Biochemist: Which surface of the target does this antibody Fv cover?

Structural biologist: A helical stretch and the loop after it, in an HTH cro/C1-type domain-containing protein from Echinicola. All the complexes we discuss are models, so the binding outcomes drawn from them are predictions rather than measurements.

Biochemist: The target sequence is: MEKEEFDIIKIKLSLIVYNCLYSNKLLFRTDRDLAVHNESSLASELGVRKATVTDLLYCKSLPSTKTIFLILNAFKISFSDFAKMFDKINDKEAIDHIKNISHKMDVLKNL

The starting Fv, numbered sequentially along each chain, is: VH: QVQLQQSGAELVRPGTSVKISCKASGYTNNDYFIGWVKQRPGHGLEWIGDILIADRFINYNEKFKGKATLTADTSSSTAYMQLSSLTSEDSAVYFCATYASGVAYWGQGTTLTVSS VL: DIQMTQSSSSFSVSLGDRTTITCKASEDIRKWLAWFQQKPGNAPRLLISGASTLGTGVPSRFSGSGSGKDYTLSITSLQTEDVATYYCQQTISESMTFGGGTKLEIK

The two are predicted to dock like this:
């Protein structure tokens, strides 16, 4: 698998996790028992350091197969639904996500 | 015990701005939100928007974009709502609120009167 | 924004009677709905969350039901302290919009 193909996989995985966290962040406002609602609580649910989740979200690493299945379990997503989400991501959405994470990286550097 | 304390009543002129505060006490971490609600007589409740304190993420009702600006100071546990370009239609009671399992916490309300 | 409609603006009901208040969403809100009670001069009080979960300290004569776009608050054995305005609120989207309110009065 060439480096460019890994970059696309990282971007799609990052976007899926970002969208799931975003949705759960909104639901958490009124469901305080929702275990996974931010990066820290996702890391806790997966049994990993926060940096592992951050690296995934900013496309710095490709997670192991084990980590992918733990992520799906944490969000209560079936494997078939995950496949649909992954296949639906088009180039525009991927480019927009790259711009978004690049902007967030720039904001963090200036803090 | 969670409590929300709002700043006092305001009497202001049209075209000015006002900043209403909401101080939260009884929390042990920043993992909560502060929402803002407008209530005019005869108009019911309107959700203005909310701010998630931990990451300062802000959600606005589209009707209030450009009218309301939400901010927070985590060191003082205080959320703020600034209302700009005030008109008589902005005269209302404004509440801050946050929700928890089985309970909603509301501030006492801040009456804003915009008078020419 | 999701629009929330309460079809009746007011009801007149006798003490001890059963009544229902309805709320319709402009799209499926998957039971992410809260009910609030507000008396004049007071902040609203949470009655029901998640369409059907009773709030802390709320009397059992209050109950909620519904799914999809259509939701109902039921009050059995109406008491004098239940005279208030009742609001639904969807809690699924960025803007957590309220319904227009239903005022409950005693005959």
């Amino acid at each position: 698998m060439e480096k460019e193909e890994f970059d696309i996989i990282k971007i799609k995985l990052s976007l899926i996790v970002y969208n799931c966290l975003y949705s759960n962040k909104l639901l958490f406002r009124t469901d305080r028992d929702l275990a996974v609602h931010n990066e820290s609580s996702l890391a806790s649910e997966l049994g990993v350091r926060k940096a592992t989740v951050t690296d995934l979200l900013y496309c710095k690493s490709l997670p192991s197969t084990k980590t992918i299945f733990l992520i799906l379990n944490a969000f209560k997503i079936s494997f078939s639904d995950f496949a649909k989400m992954f296949d639906k991501i088009n180039d525009k959405e991927a480019i927009d996500h790259i711009k978004n994470i690049s902007h967030k990286m720039d904001v963090l550097k200036n803090l | 015990q969670v409590q929300l304390q709002q700043s006092g009543a305001e009497l202001v002129r049209p075209g000015t701005s006002v900043k209403i505060s909401c101080k939260a006490s009884g929390y042990t971490n920043n993992d909560y939100f502060i929402g803002w609600v407008k209530q005019r007589p005869g108009h019911g409740l309107e959700w203005i928007g909310d701010i998630l304190i931990a990451d300062r993420f802000i959600n606005y009702n589209e009707k209030f974009k450009g009218k309301a600006t939400l901010t927070a100071d985590t060191s003082s546990s205080t959320a703020y709502m600034q209302l700009s370009s005030l008109t008589s239609e902005d005269s209302a009671v404004y509440f801050c609120a946050t929700y928890a399992s089985g309970v909603a916490y509301w501030g006492q309300g801040t009456t804003l009167t915009v008078s020419s | 924004d999701i629009q929330m409609t309460q079809s009746s603006s007011s009801f007149s009901v006798s003490l001890g009677d059963r009544t229902t208040i309805t709320c319709k969403a402009s799209e499926d809100i998957r039971k992410w709905l809260a009910w609030f009670q507000q008396k004049p001069g007071n902040a609203p009080r949470l009655l029901i969350s998640g369409a059907s979960t009773l709030g802390t300290g709320v009397p059992s004569r209050f109950s909620g039901s519904g799914s999809g776009k259509d939701y109902t608050l039921s009050i059995t054995s109406l008491q004098t302290e239940d005279v208030a305005t009742y609001y639904c609120q969807q809690t699924i989207s960025e803007s957590m919009t309220f319904g227009g309110g239903t005022k409950l009065e005693i005959k």

How do they meet?

Structural biologist: Target Arg29 forms a salt bridge with heavy-chain Asp50, packs against heavy-chain Phe33 and makes backbone hydrogen bonds with light-chain CDR3. Heavy-chain Asp55 pairs with target Lys25, while target Tyr22, Leu26, Leu27, Phe28 and Thr30 offer packing surfaces.

Biochemist: What happens with heavy-chain Ala100→Ser/light-chain Trp32→Tyr?

Structural biologist: The pair is predicted to boost binding and is carried forward. In light-chain CDR1, tyrosine packs on target Leu27 and Asp31 as tryptophan did, so a smaller ring seems sufficient. In heavy-chain CDR3, serine only grazes target Arg32, like alanine. These contacts don't explain the gain.

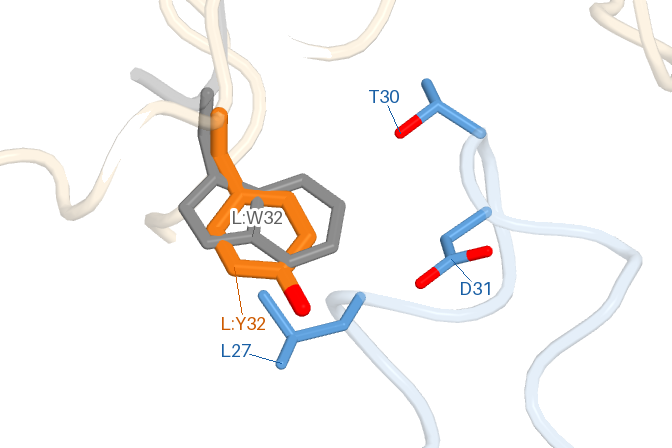
Light-chain Trp32→Tyr beside target Leu27, Thr30 and Asp31, with the old side chain gray, the new one orange and target residues blue. The close-ups each come from a single predicted structure, whose polar contacts are dashed; only those that persist from model to model count as bonds in the text.

Biochemist: And heavy-chain Tyr99→Leu/light-chain Tyr32→Ile?

Structural biologist: That ranks far worse than the best design so far, and no reliable pose emerges. The heavy-chain tyrosine rested on target Thr30, the light-chain one on target Leu27 and Asp31. Shorter, branched side chains may cover those surfaces poorly, but either substitution could be responsible.

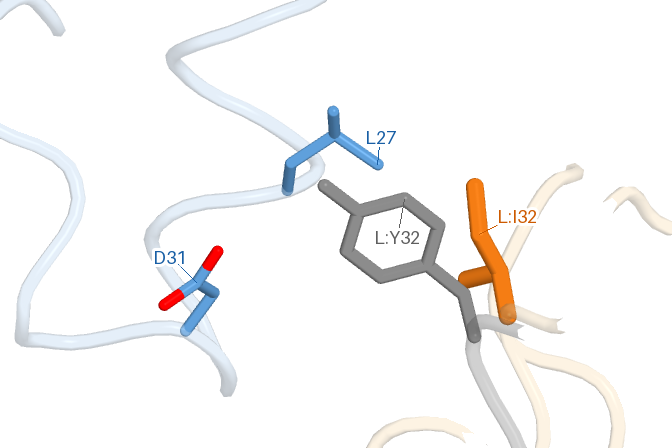
Light-chain Tyr32→Ile, overlaid on the earlier pose near target Leu27 and Asp31.

Biochemist: How about heavy-chain Leu52→Asn/Tyr99→Gln/Val103→Ala?

Structural biologist: A predicted gain, and we keep all three. Glutamine still packs on target Thr30, so that contact needs no ring. Leu52 lay against target Lys25 and Arg29, whereas asparagine just brushes Lys25, which now packs against heavy-chain Phe33 and Phe57. Position 103 has no steady contact either way, and light-chain Tyr32 loses target Asp31. No single substitution can take the credit.

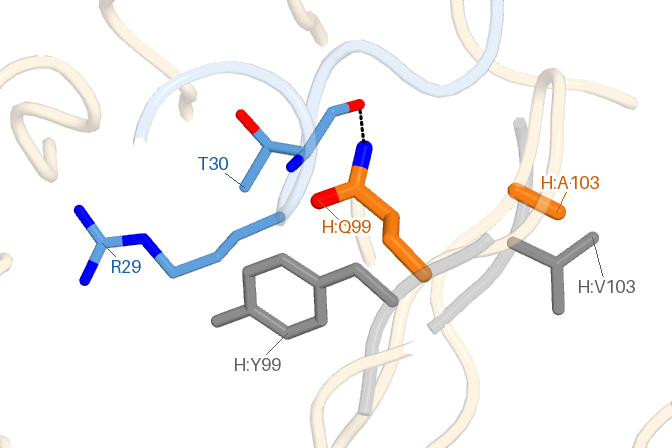
Heavy-chain Tyr99→Gln/Val103→Ala, with target Arg29 and Thr30.

Biochemist: What does heavy-chain Asp31→Trp do?

Structural biologist: It is predicted to diminish binding sharply, leaving the placement uncertain. This CDR1 aspartate packs on target Phe28 and makes a backbone hydrogen bond with target Arg32. A bulky indole may not fit there, and it removes a negative charge near the arginine.

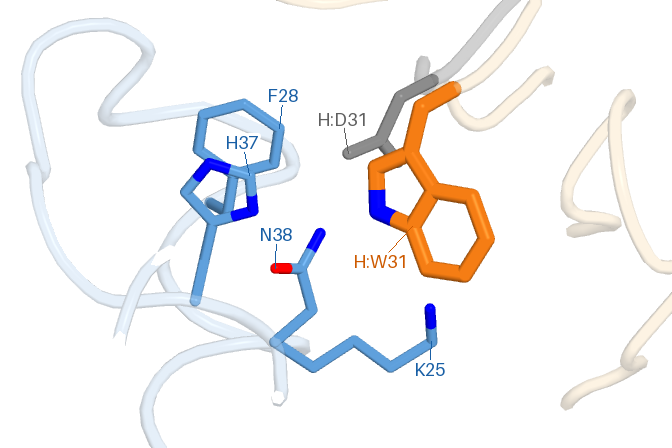
Heavy-chain Asp31→Trp, overlaid on the earlier pose among target Lys25, Phe28, His37 and Asn38.

Biochemist: Suppose we take heavy-chain Phe33→Thr/light-chain Tyr32→Phe?

Structural biologist: Expect a much weaker binder, with no convincing modeled pose. Phe33 lies against target Lys25 and Arg29, whose long side chains suit a flat ring that threonine cannot supply. The light-chain substitution keeps the ring that met target Leu27, dropping only its hydroxyl. I suspect the threonine more, though it isn't isolated.

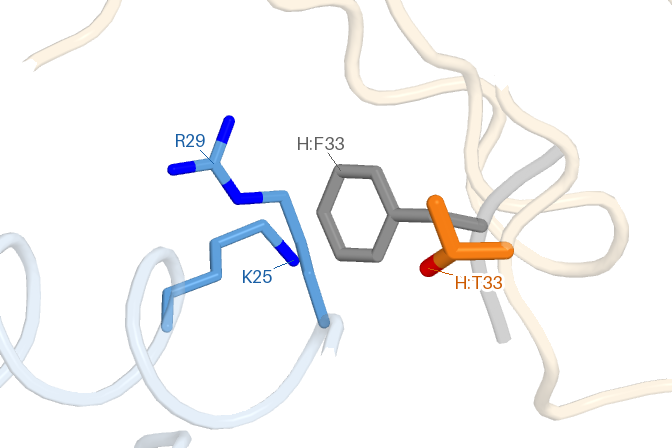
Heavy-chain Phe33→Thr, overlaid on the earlier pose beside target Lys25 and Arg29.

Biochemist: And heavy-chain Phe33→Gln/light-chain Ser93→Glu?

Structural biologist: The predicted loss is large, and the Fv finds no clear position. Glutamine puts a flexible, polar group where the ring met target Lys25 and Arg29. Ser93, in CDR3, bonded to Arg29 through the backbone, which glutamate could in principle do too, so the missing ring is the likelier cause.

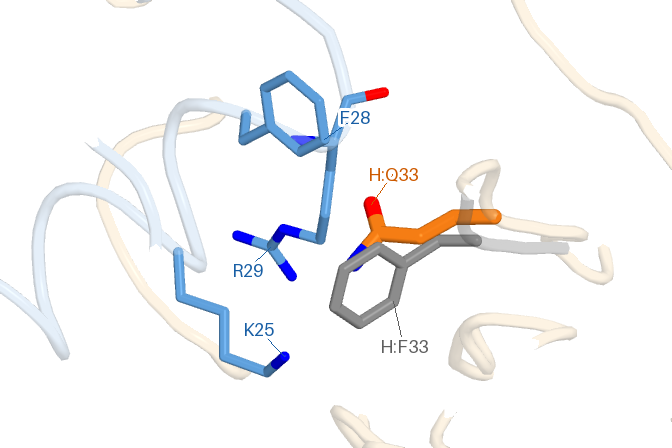
Heavy-chain Phe33→Gln, overlaid on the earlier pose near target Lys25, Phe28 and Arg29.

Biochemist: What about heavy-chain Phe33→Tyr/Asp55→Asn?

Structural biologist: This is predicted to be very harmful, and the pose is unresolved. Tyrosine retains the ring but adds a hydroxyl near target Lys25 and Arg29. Asparagine, in CDR2, removes the charge that paired with Lys25. Both could contribute.

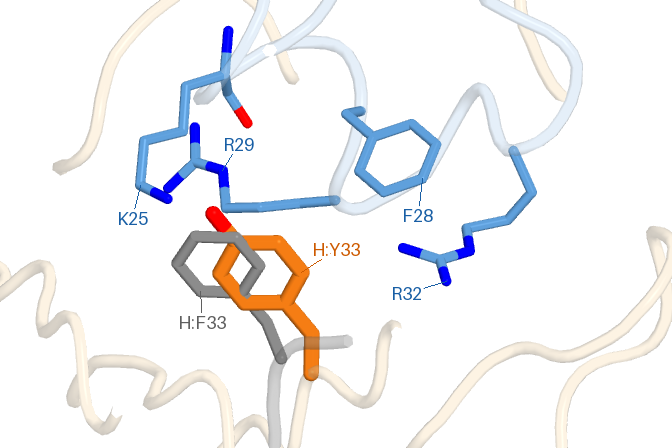
Heavy-chain Phe33→Tyr, overlaid on the earlier pose with target Lys25, Phe28, Arg29 and Arg32.

Biochemist: How does heavy-chain Asp31→Leu fare?

Structural biologist: Far worse in the ranking, without a dependable pose. Leucine might seem a natural partner for target Phe28, but like tryptophan it is a poor predicted substitute. Together they suggest that this spot beside target Arg32 prefers something small and polar, perhaps specifically acidic.

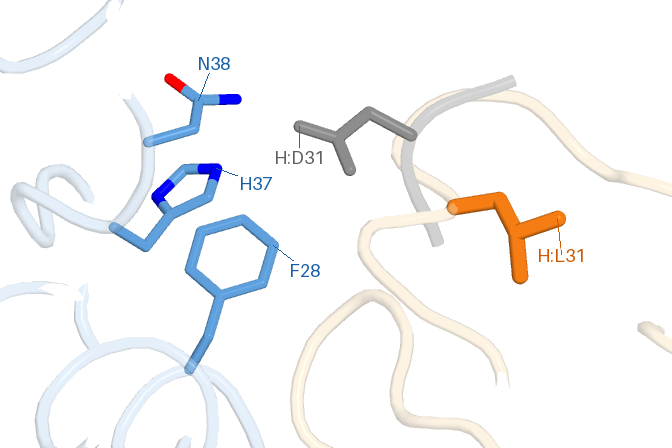
Heavy-chain Asp31→Leu, with target Phe28, His37 and Asn38.

Biochemist: And heavy-chain Phe57→Met/light-chain Ser93→Asn?

Structural biologist: The variant is expected to be a weaker binder. Methionine in CDR2 still packs on target Tyr22 and Lys25, and asparagine keeps the backbone bond to target Arg29. However, neighboring light-chain Glu94 loses its own backbone bond to Arg29. That, or methionine's less rigid packing, may explain the drop.

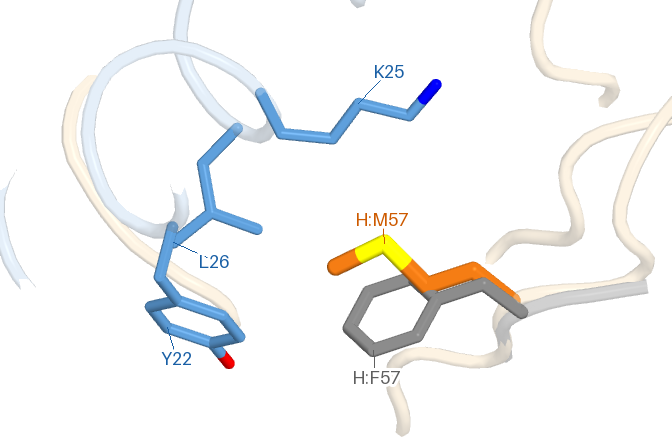
Heavy-chain Phe57→Met against target Tyr22, Lys25 and Leu26.

Biochemist: What comes of heavy-chain Phe33→Tyr/light-chain Ser93→Arg?

Structural biologist: It ranks worse. Tyrosine still packs on target Arg29, but trades packing on target Lys25 for a hydrogen bond to its backbone. The new arginine preserves the backbone bond to Arg29 while bringing like charges close together. Either could be costly; an added hydrogen bond doesn't guarantee improvement.

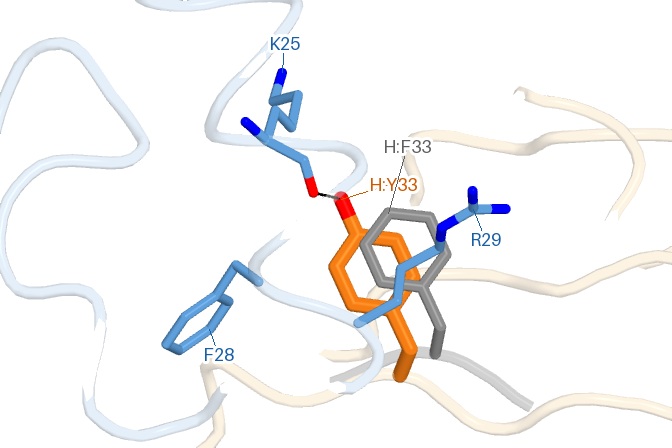
Heavy-chain Phe33→Tyr beside target Lys25, Phe28 and Arg29.

Biochemist: And light-chain Tyr32→Arg/Thr91→Arg/Ser93→Ala?

Structural biologist: Predicted binding is about unchanged, so the best design so far stands. The pose shifts, though. Light-chain Arg32 forms salt bridges with target Asp31 and Asp33, and light-chain Arg91 with Asp33, replacing packing on target Leu27 and Thr30. Alanine lacks serine's bond to target Arg29 and only skims target Thr30 and Arg32. The new charge pairs apparently just offset what is lost.

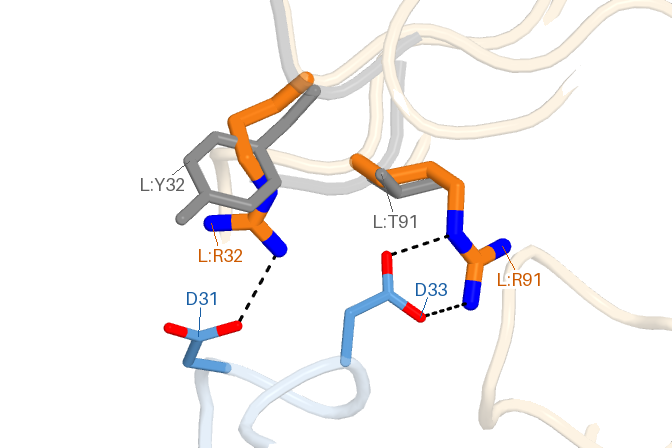
Light-chain Thr91→Arg/Tyr32→Arg near target Asp31 and Asp33, with the old binder overlaid on the new pose.

Biochemist: What about heavy-chain Tyr32→Leu/Phe33→Tyr/Asp50→Asn?

Structural biologist: A steep predicted loss, with no trustworthy placement. This Tyr32 made only glancing contact with target Arg32. The other two substitutions both affect partners of target Arg29, altering the ring and neutralizing the CDR2 salt bridge, which plausibly matters more.

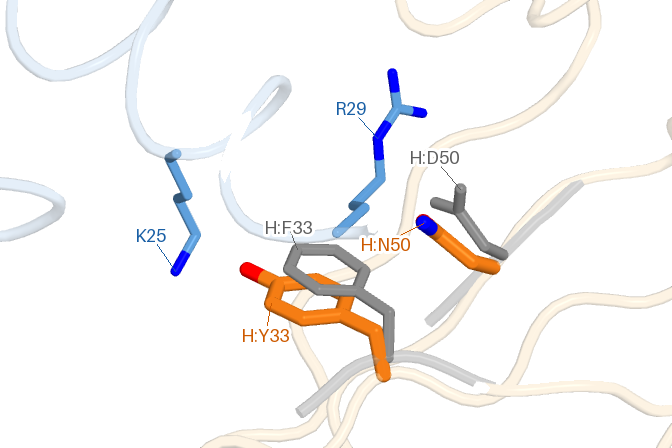
Heavy-chain Phe33→Tyr/Asp50→Asn, overlaid on the earlier pose at target Lys25 and Arg29.

Biochemist: And light-chain Tyr32→Asp/Ser93→Arg/Glu94→Leu?

Structural biologist: Binding is predicted to fall greatly, and the model cannot settle on a pose. Glu94 packed on and hydrogen-bonded to target Tyr22, and shared backbone bonding to target Arg29 with Ser93. Leucine's side chain cannot hydrogen-bond, and aspartate puts a charge where a ring met target Leu27. Their effects can't be separated from the arginine's.

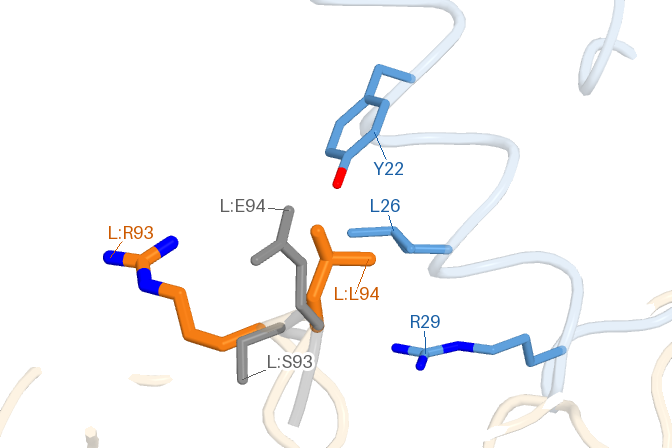
Light-chain Glu94→Leu/Ser93→Arg, overlaid on the earlier pose near target Tyr22, Leu26 and Arg29.

Biochemist: What does light-chain Lys31→Gly do?

Structural biologist: It is predicted to be helpful and joins the best design so far. Neither residue makes steady contact with the target, so contacts offer no explanation. Glycine might let CDR1 relax, or shedding a positive charge might suit this partly basic surface, but both are conjecture.

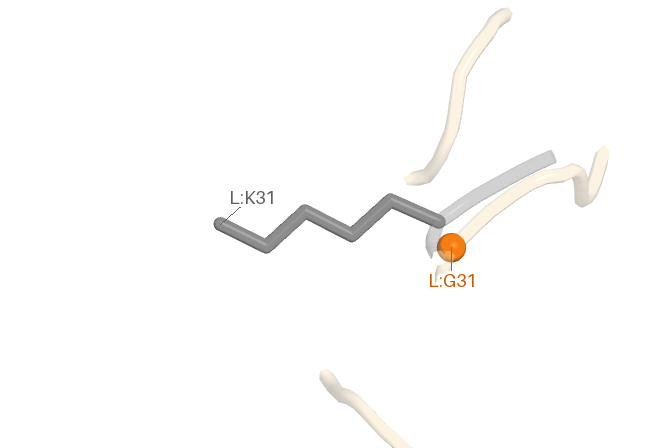
Light-chain Lys31→Gly, with no target residue close enough to be drawn.

Biochemist: How about heavy-chain Asp50→Ser/light-chain Ser93→Asp?

Structural biologist: That is predicted to diminish binding. Serine hardly reaches target Arg29, so the salt bridge disappears, while the new aspartate simply keeps the backbone bond to it. Heavy-chain Asn59 gains packing on target Leu26, but heavy-chain Tyr27, Asn29 and Ser100 all lose target Arg32. An acid at light-chain 93 seems not to replace the one at heavy-chain 50.

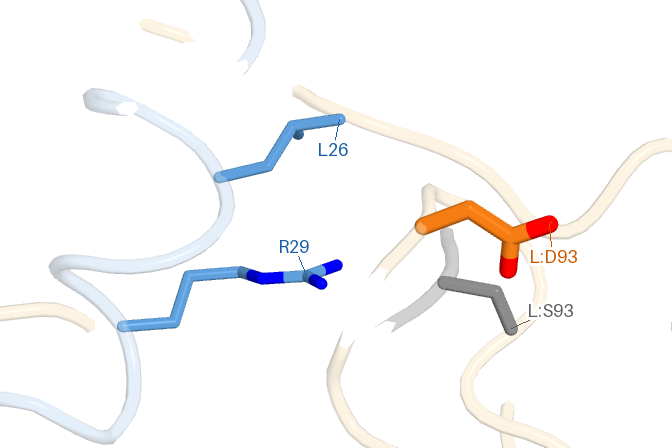
Light-chain Ser93→Asp beside target Leu26 and Arg29.

Biochemist: And heavy-chain Asn29→Arg/Asp50→Gln?

Structural biologist: It ranks much worse and yields no credible pose. Asn29, in CDR1, hydrogen-bonded to target Arg32, which an arginine would tend to repel. Glutamine removes the charge facing target Arg29. Both target arginines probably lose a partner.

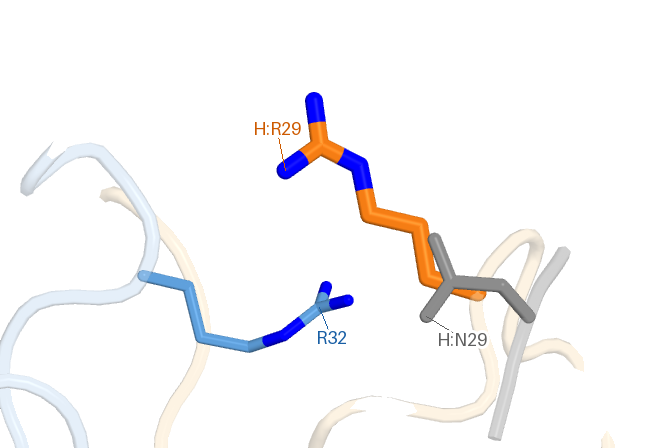
Heavy-chain Asn29→Arg, overlaid on the earlier pose near target Arg32.

Biochemist: Which design is best overall?

Structural biologist: The one combining heavy-chain Leu52→Asn/Tyr99→Gln/Ala100→Ser/Val103→Ala with light-chain Lys31→Gly/Trp32→Tyr. It is expected to be a much stronger binder than the start, although its modeled interface carries only moderate confidence.

Its sequence is: VH: QVQLQQSGAELVRPGTSVKISCKASGYTNNDYFIGWVKQRPGHGLEWIGDINIADRFINYNEKFKGKATLTADTSSSTAYMQLSSLTSEDSAVYFCATQSSGAAYWGQGTTLTVSS VL: DIQMTQSSSSFSVSLGDRTTITCKASEDIRGYLAWFQQKPGNAPRLLISGASTLGTGVPSRFSGSGSGKDYTLSITSLQTEDVATYYCQQTISESMTFGGGTKLEIK

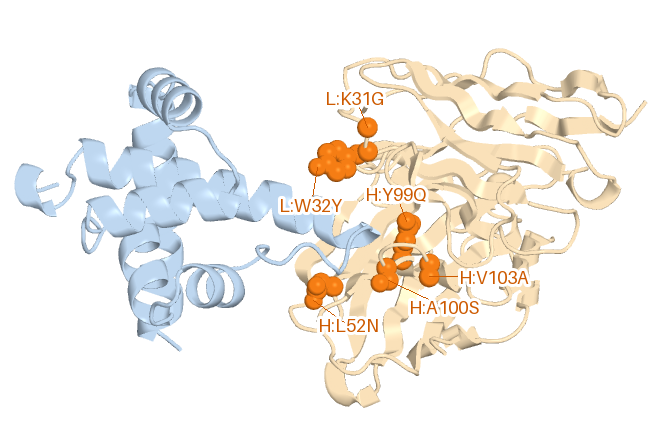
The final complex, with the target pale blue, the binder pale orange and side chains that differ from the start as orange spheres.

Biochemist: So what does this target want from a binder?

Structural biologist: The predictions favor acids at heavy-chain 50 and 55 for target Arg29 and Lys25, with phenylalanines at heavy-chain 33 and 57 packing along the helix. They favor small polar residues at heavy-chain 29 and 31 beside target Arg32, with Asp31 also hydrogen-bonding to target His37, and glutamine serves at heavy-chain 99 against target Thr30. On the light chain, they favor Tyr32 on target Leu27, Glu94 at target Tyr22, a CDR3 backbone that engages target Arg29, and glycine over lysine at 31.

The clearest thing to avoid is a larger, hydrophobic residue at heavy-chain 31. Every variant replacing heavy-chain Phe33 or neutralizing either salt bridge also ranks worse, though always with other substitutions present, so those cautions are less certain.